# Substitutions in a nanobody against a molybdopterin synthase subunit

The target was the molybdopterin synthase sulfur carrier subunit of Aliicoccus persicus.

Target sequence: MKVLLFAGLKQKVGREFIDIPVEQSLEVSALRENIEEIAPTLNGEVYMVAVNENFVRADYRVQKEDTVALIPPVSGG

Starting nanobody (VHH), numbered sequentially: QVQLQESGGGLVQAGGSLRLSCAASGSVSSHNVRTWYRQAPGKQREWVATMLGPALIDYASSVEGRFTLSRDNAKNTVYLQMNSLKPEDTAVYYCNLYQKGTDYWGQGTQVTVSS

The two are predicted to dock like this:
Amino acid sequence: MKVLLFAGLKQKVGREFIDIPVEQSLEVSALRENIEEIAPTLNGEVYMVAVNENFVRADYRVQKEDTVALIPPVSGG
Amino acid sequence: QVQLQESGGGLVQAGGSLRLSCAASGSVSSHNVRTWYRQAPGKQREWVATMLGPALIDYASSVEGRFTLSRDNAKNTVYLQMNSLKPEDTAVYYCNLYQKGTDYWGQGTQVTVSS
């Protein structure tokens, strides 16, 4: 599953996206753990998870074929 | 199966504008991600802009404020409006569509900006 990185998250990781192996589905909380294991520069960063264009909470269940993005909150400078 | 067709490239003077189009045909999902990349001669391909949804658009810092990505869902087409063009924007521009774990690519359209 391709997890897209928006705005400053790209620079923090050095990539436009991260590939996460997903067999069927997982909760957003587990997805966050997997992402931060692969990209430790995101540890402690504040970001929202969007699934199929909708922001979701930690207990939302992401499917293998969903479109996923990490989006930082809007901040000035 | 998805096919992409880019159009709108050409030669333009610095400070000018162009609008690129990327029309998608075939089995296009409602949750597709549209991305533009560009590649100048002798350089690596560079990310330009990504649209996940109408309010979820991201731009490379080199083009932010000058380029605008928009979408016409009825035509399955995205547009890249390029204003205040600079010679360093000269490249082949490629569109990408990502859905259901698969990337689809267009053939590219040449943009040349003369000084």

Nothing was measured in a laboratory: every structure and outcome here was a computational prediction.

## 1. S30R

The short verdict on S30R was that predicted binding stayed about the same. Serine at this CDR1 position only grazed target E53, and arginine did no more, despite its complementary charge. The starting design remained the incumbent, the best design so far.

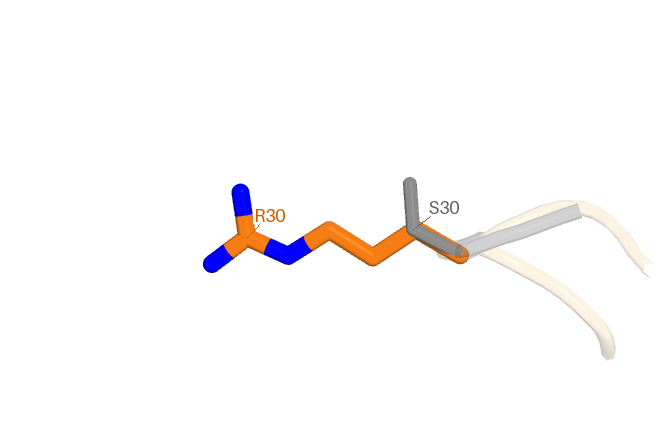
S30R is shown with the old side chain gray and the new one orange; target residues, blue in other close-ups, were too distant to draw. The close-ups each come from a single predicted structure, whose polar contacts are dashed; the text follows the consensus of the predictions, so the two can differ.

## 2. P54Y+L56F

Judged against the incumbent, P54Y+L56F conferred greatly improved predicted binding. In CDR2, phenylalanine kept the leucine's contacts with target F6, E53 and I71 and added target F55, suggesting that a ring suited this largely hydrophobic patch. Tyrosine, like the proline, scarcely reached target E53.

Binder H31 gained a hydrogen bond to target E53, binder Y37 gained packing and a hydrogen bond with target E16, and binder V33 left target T67. This mutant could not apportion the credit, and both substitutions were carried forward.

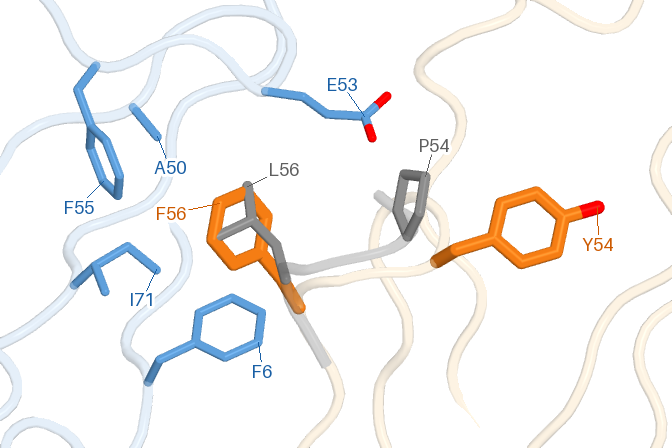
P54Y+L56F is shown with target F6, A50, E53, F55 and I71.

## 3. S30R

With S30R, retried in this new background, predicted binding improved over the incumbent. The arginine still only skirted target E53, but binder H31 now packed against that glutamate, and binder L52 against target L4 and F6. The benefit appeared indirect and dependent on context. The substitution was kept.

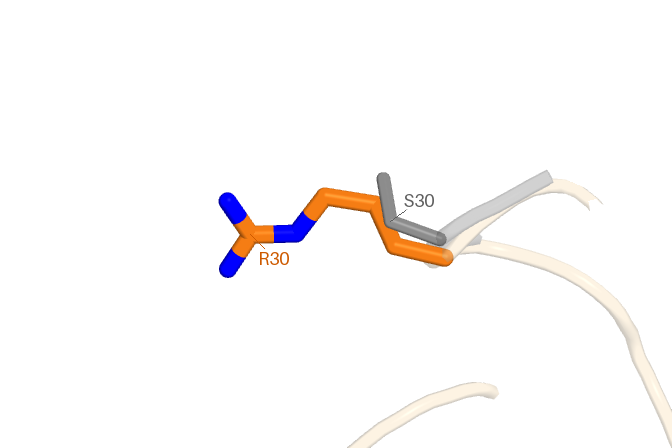
S30R is shown with no target residue near enough to draw.

## 4. G53Y+F56A

The predicted affinity of G53Y+F56A marked a steep decline from the incumbent. Binder F56 had lain against target F6, A50, F55 and I71, whereas alanine reached only F6. The tyrosine packed against target N52, E53 and T67 and hydrogen-bonded to the N52 and T67 backbones, while binder L52 lost target L4, E53 and T67. The new contacts apparently could not repay the lost packing.

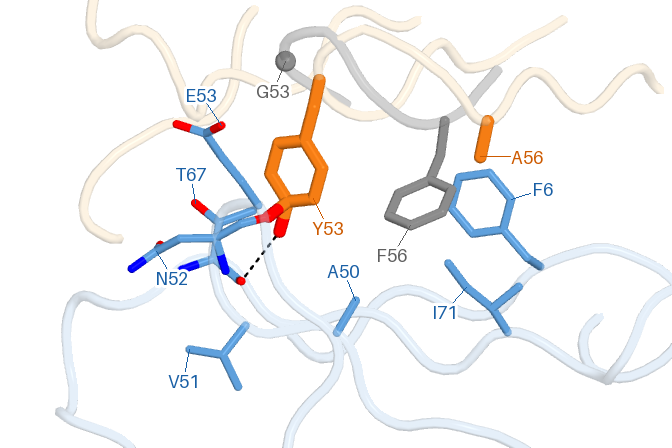
G53Y+F56A is shown with target residues including F6, N52, E53, T67 and I71.

## 5. F56L

In brief, F56L was predicted to make binding much worse. Restoring leucine retained target F6 and I71 but gave up A50 and F55. Binder L52 also lost target L4 and F6, and binder Y54 its backbone hydrogen bond to target E53. This reversion isolated the phenylalanine's value and suggested that the patch needed a ring's breadth as well as hydrophobicity.

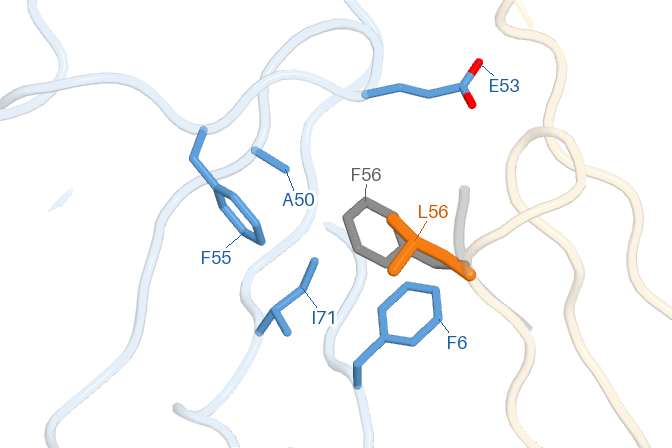
F56L is shown beside target F6, A50, E53, F55 and I71.

## 6. F56I+Y98H

Compared with the incumbent, F56I+Y98H conferred sharply diminished predicted binding. Isoleucine, like leucine, missed target A50 and F55. In CDR3, histidine still rested against target K2 but lacked the tyrosine's hydrogen bond to its backbone. Binder L52 and Y54 also lost contacts. Either substitution could have been costly.

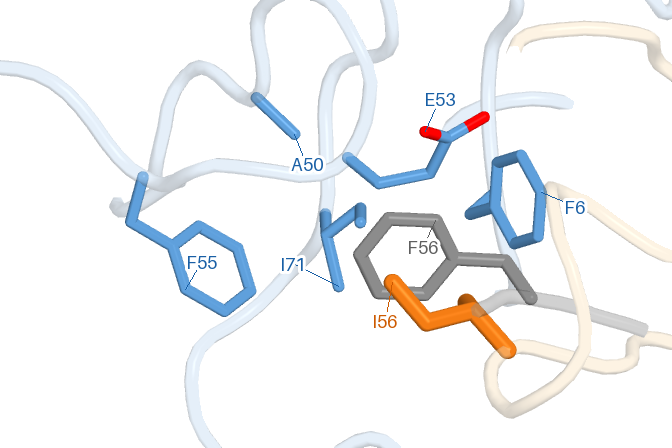
F56I is shown beside target F6, A50, E53, F55 and I71.

## 7. G53E+Y98W

With G53E+Y98W, predicted binding deteriorated severely versus the incumbent. The complex could not be modelled reliably, so no new contacts were available to explain the result. An acid placed near target E53 might have been repelled, and tryptophan lacked the hydroxyl that presumably bonded to the backbone of target K2.

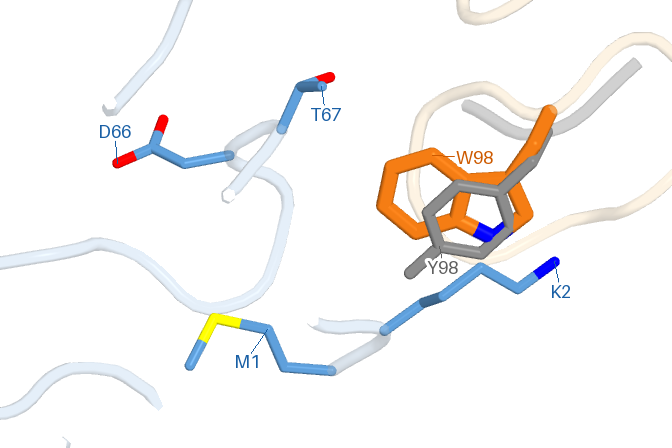
Y98W is shown with target M1, K2, D66 and T67.

## 8. Y54R+D103E

The computed affinity of Y54R+D103E fell below the incumbent's. Arginine preserved the tyrosine's backbone hydrogen bond to target E53. In CDR3, binder D103 had formed a salt bridge with target K2, but glutamate merely packed against that lysine. The longer acid may have misplaced its charge, although a cost from Y54R could not be excluded.

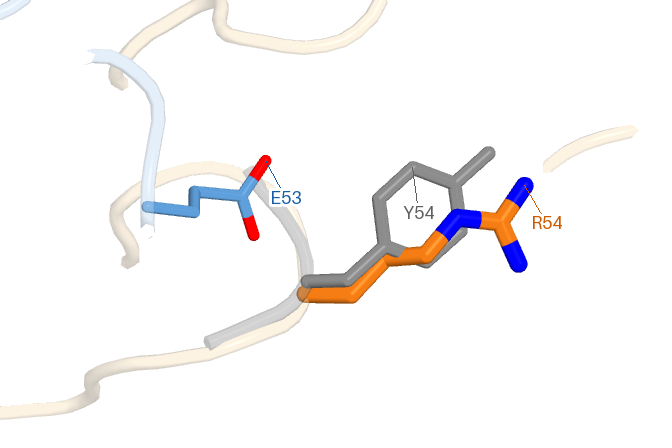
Y54R is shown beside target E53.

## 9. I57V+Y98D

The short verdict on I57V+Y98D was that predicted binding became much weaker. Valine, like isoleucine, hardly met target F6. Aspartate formed a salt bridge with target K2 but lacked the tyrosine's hydrogen bond to its backbone, and binder Y37 lost its hold on target E16. An attractive charge pair seemed a poor exchange for these interactions.

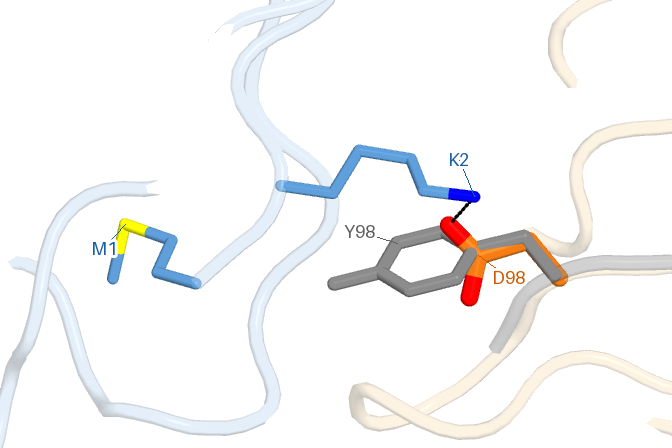
Y98D is shown with target M1 and K2.

## 10. Y98F

Set against the incumbent, Y98F conferred greatly diminished predicted binding. The ring still lay on target K2, but removing the hydroxyl eliminated the hydrogen bond to that residue's backbone. In CDR2, binder L52 lost target L4 and F6, and binder Y54 its backbone bond to target E53. The hydroxyl may therefore have helped to seat the whole nanobody.

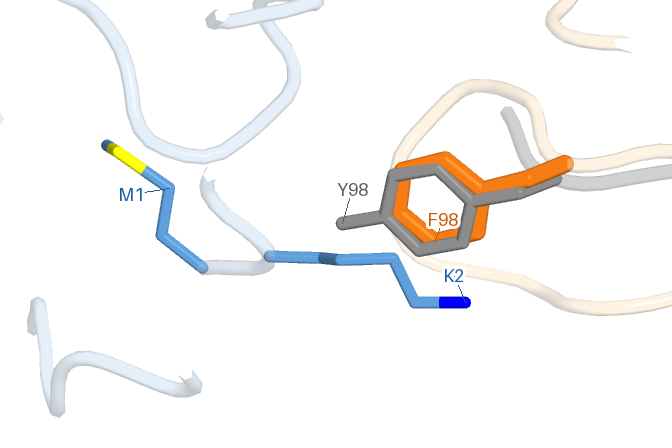
Y98F is shown with target M1 and K2.

## 11. F56W+D58E

With F56W+D58E, modelled binding deteriorated versus the incumbent. Tryptophan covered the phenylalanine's patch and also reached target E53. Glutamate reproduced the aspartate's contacts with the target: packing against F6, a hydrogen bond to the A7 backbone and a salt bridge with K10. Only the packing of binder Y37 against target E16 disappeared, so the contacts explained little; the larger side chains perhaps fitted less comfortably.

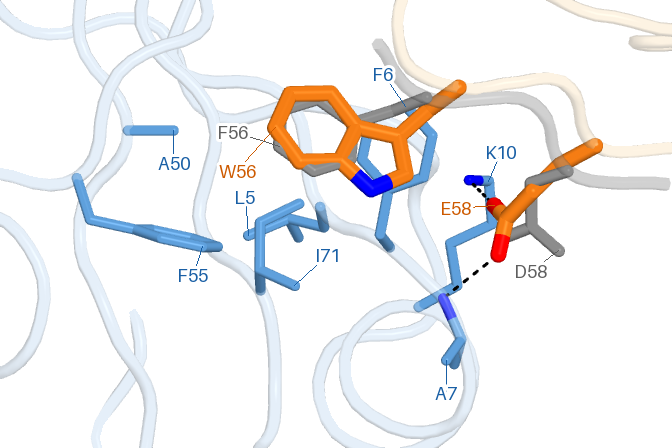
F56W+D58E is shown with target residues including F6, A7, K10, F55 and I71.

## 12. L52E+D58E

The predicted affinity of L52E+D58E fell far below the incumbent's. Binder L52 had touched target L4, F6, E53 and T67. Its replacement lost the hydrophobic L4 and F6 and brought a negative charge close to target E53, with which binder H31 and A55 also lost interactions. Binder E58 again kept the aspartate's contacts, making repulsion and lost packing at position 52 the more plausible cause.

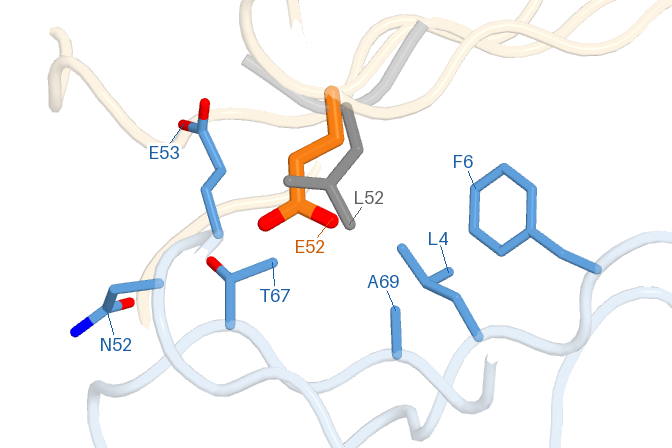
L52E is shown among target L4, F6, N52, E53, T67 and A69.

## 13. G53D+D58S

In short, G53D+D58S was expected to bind far less well. No trustworthy arrangement of the complex emerged, leaving only inference. Serine could not have replaced the salt bridge from binder D58 to target K10, and the new aspartate risked repulsion from target E53.

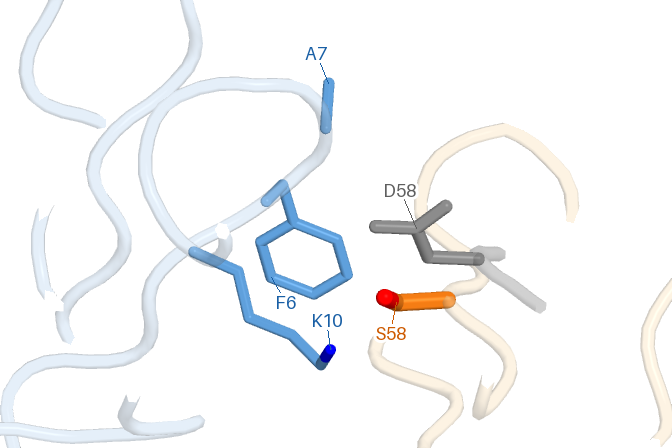
D58S is shown with target F6, A7 and K10.

## 14. F56L+D58G

Judged against the incumbent, F56L+D58G conferred much poorer predicted binding. Again the nanobody's placement was too uncertain for contacts to be read. F56L had already been damaging alone, so any further cost of removing the acid that paired with target K10 remained unknown.

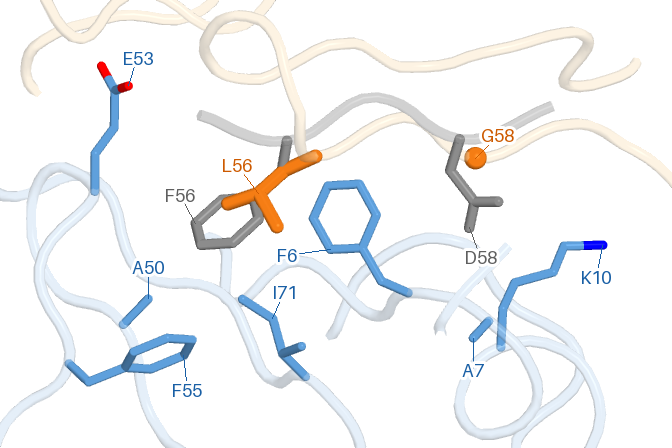
F56L+D58G is shown with target residues including F6, A7, K10, F55 and I71.

## 15. A55S+I57Y

With A55S+I57Y, predicted binding improved over the incumbent. In CDR2, serine retained the alanine's packing and backbone hydrogen bond with target E53 and added a side-chain hydrogen bond to it. Tyrosine, like isoleucine, only brushed target F6, and binder L52 lost target L4. A small hydroxyl donor beside the glutamate offered the likeliest explanation, though neither substitution was tested alone. Both were carried forward.

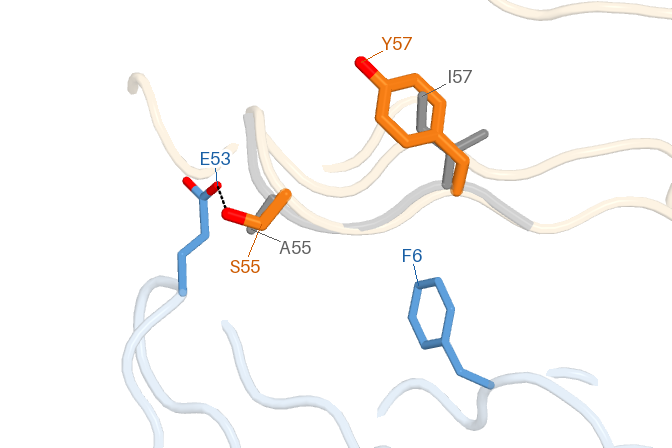
A55S+I57Y is shown with target F6 and E53.

## 16. F56L

The expected affinity of F56L marked a decline from the new incumbent. Leucine once more missed target A50 and F55, and binder S55 stopped packing against target E53, although binder L52 regained target L4. The penalty was milder than in mutant 5 but pointed to the same preference for phenylalanine.

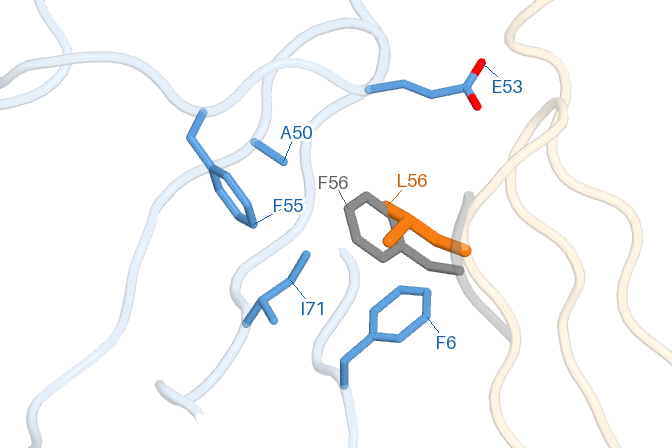
F56L is shown beside target F6, A50, E53, F55 and I71.

## 17. R30T+H31Y

The short verdict on R30T+H31Y was that predicted binding weakened. Tyrosine kept the histidine's packing against target N52 and E53 and its backbone hydrogen bond to target T67, but lost the hydrogen bond to target E53. Binder L52 regained target L4. Threonine stayed peripheral, yet arginine had helped from that same fringe, so either substitution could have contributed.

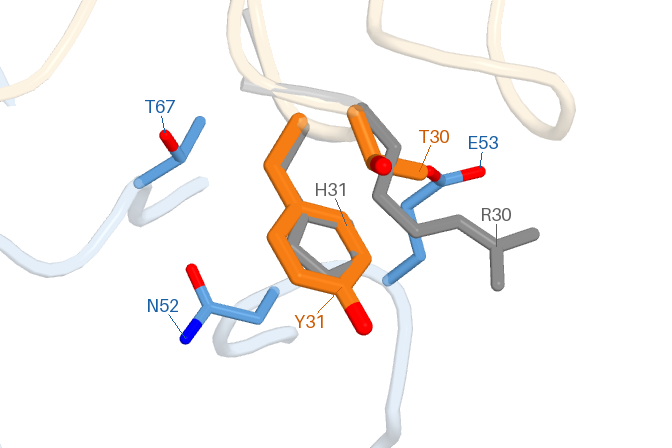
R30T+H31Y is shown with target N52, E53 and T67.

## 18. Y57K+D103N

Compared with the incumbent, Y57K+D103N conferred diminished predicted binding. Lysine had as little contact with target F6 as tyrosine had. Asparagine replaced the salt bridge to target K2 with a hydrogen bond. As in mutant 8, losing that bridge accompanied a decline, which suggested a preference for aspartate without isolating it.

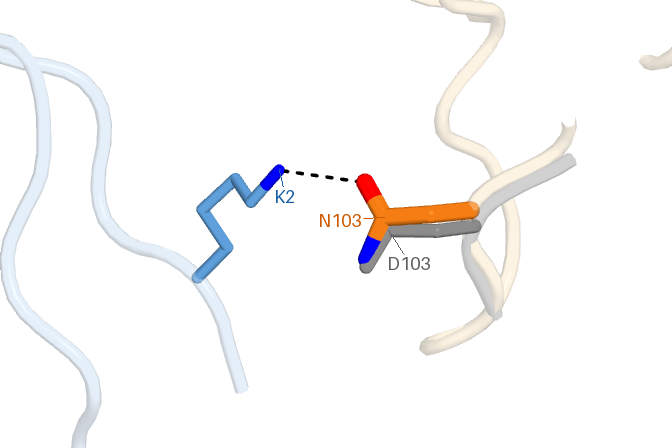
D103N is shown beside target K2.

## 19. L52A+D58H

With L52A+D58H, predicted binding deteriorated sharply versus the incumbent. Alanine kept target F6 but fell short of target E53 and T67. Histidine packed against target F6 and K10 and preserved the hydrogen bond to the target's A7 backbone, but formed no salt bridge. Reduced packing and lost charge pairing may both have mattered.

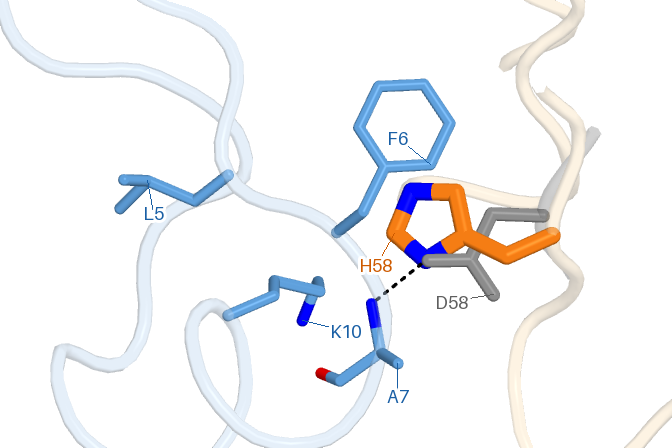
D58H is shown with target L5, F6, A7 and K10.

## The resulting design

The best design overall was mutant 15, which carried S30R+P54Y+A55S+L56F+I57Y. It was predicted to bind far better than the starting nanobody, through a confidently modelled interface.

Final sequence: QVQLQESGGGLVQAGGSLRLSCAASGSVSRHNVRTWYRQAPGKQREWVATMLGYSFYDYASSVEGRFTLSRDNAKNTVYLQMNSLKPEDTAVYYCNLYQKGTDYWGQGTQVTVSS

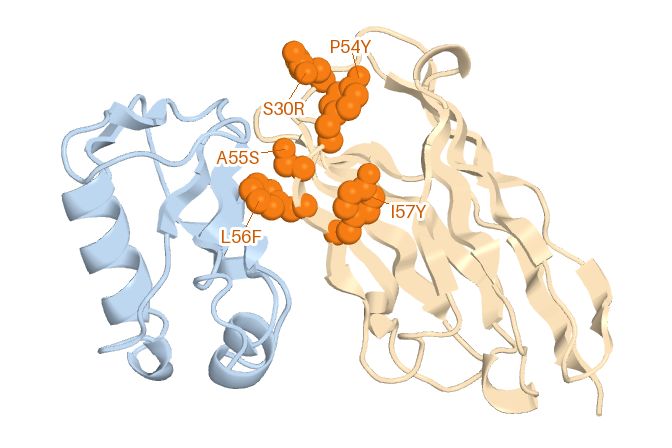
The final complex is shown with the target pale blue, the binder pale orange and the side chains that differ from the start as orange spheres.

## What the predictions favored

The clearest preferences, each isolated by a single substitution, were for binder F56 and Y98. Phenylalanine spanned target F6, A50, F55 and I71, while tyrosine supplied both a ring against target K2 and a hydroxyl for its backbone. Binder R30 also helped, apparently indirectly, once P54Y+L56F was present.

Paired substitutions gave more tentative guidance. They favored aspartates at binder positions 58 and 103, bridging to target K10 and K2 respectively, and a hydrophobic leucine at binder position 52. Target E53 appeared best served by hydrogen-bonding partners, namely binder H31, S55 and the backbone of Y54. Binder V33, Y37, W47 and K100 completed the interface but were never varied.

The predictions argued against smaller aliphatic residues at binder position 56 and against replacing the tyrosine at 98. Less conclusively, they disfavored acids at binder positions 52 and 53, near the target's E53, and any replacement tried for the two aspartates, even by glutamate. Overall, they favored side chains whose size and hydrogen-bonding geometry fitted the site over those that merely offered more bulk or an opposite charge.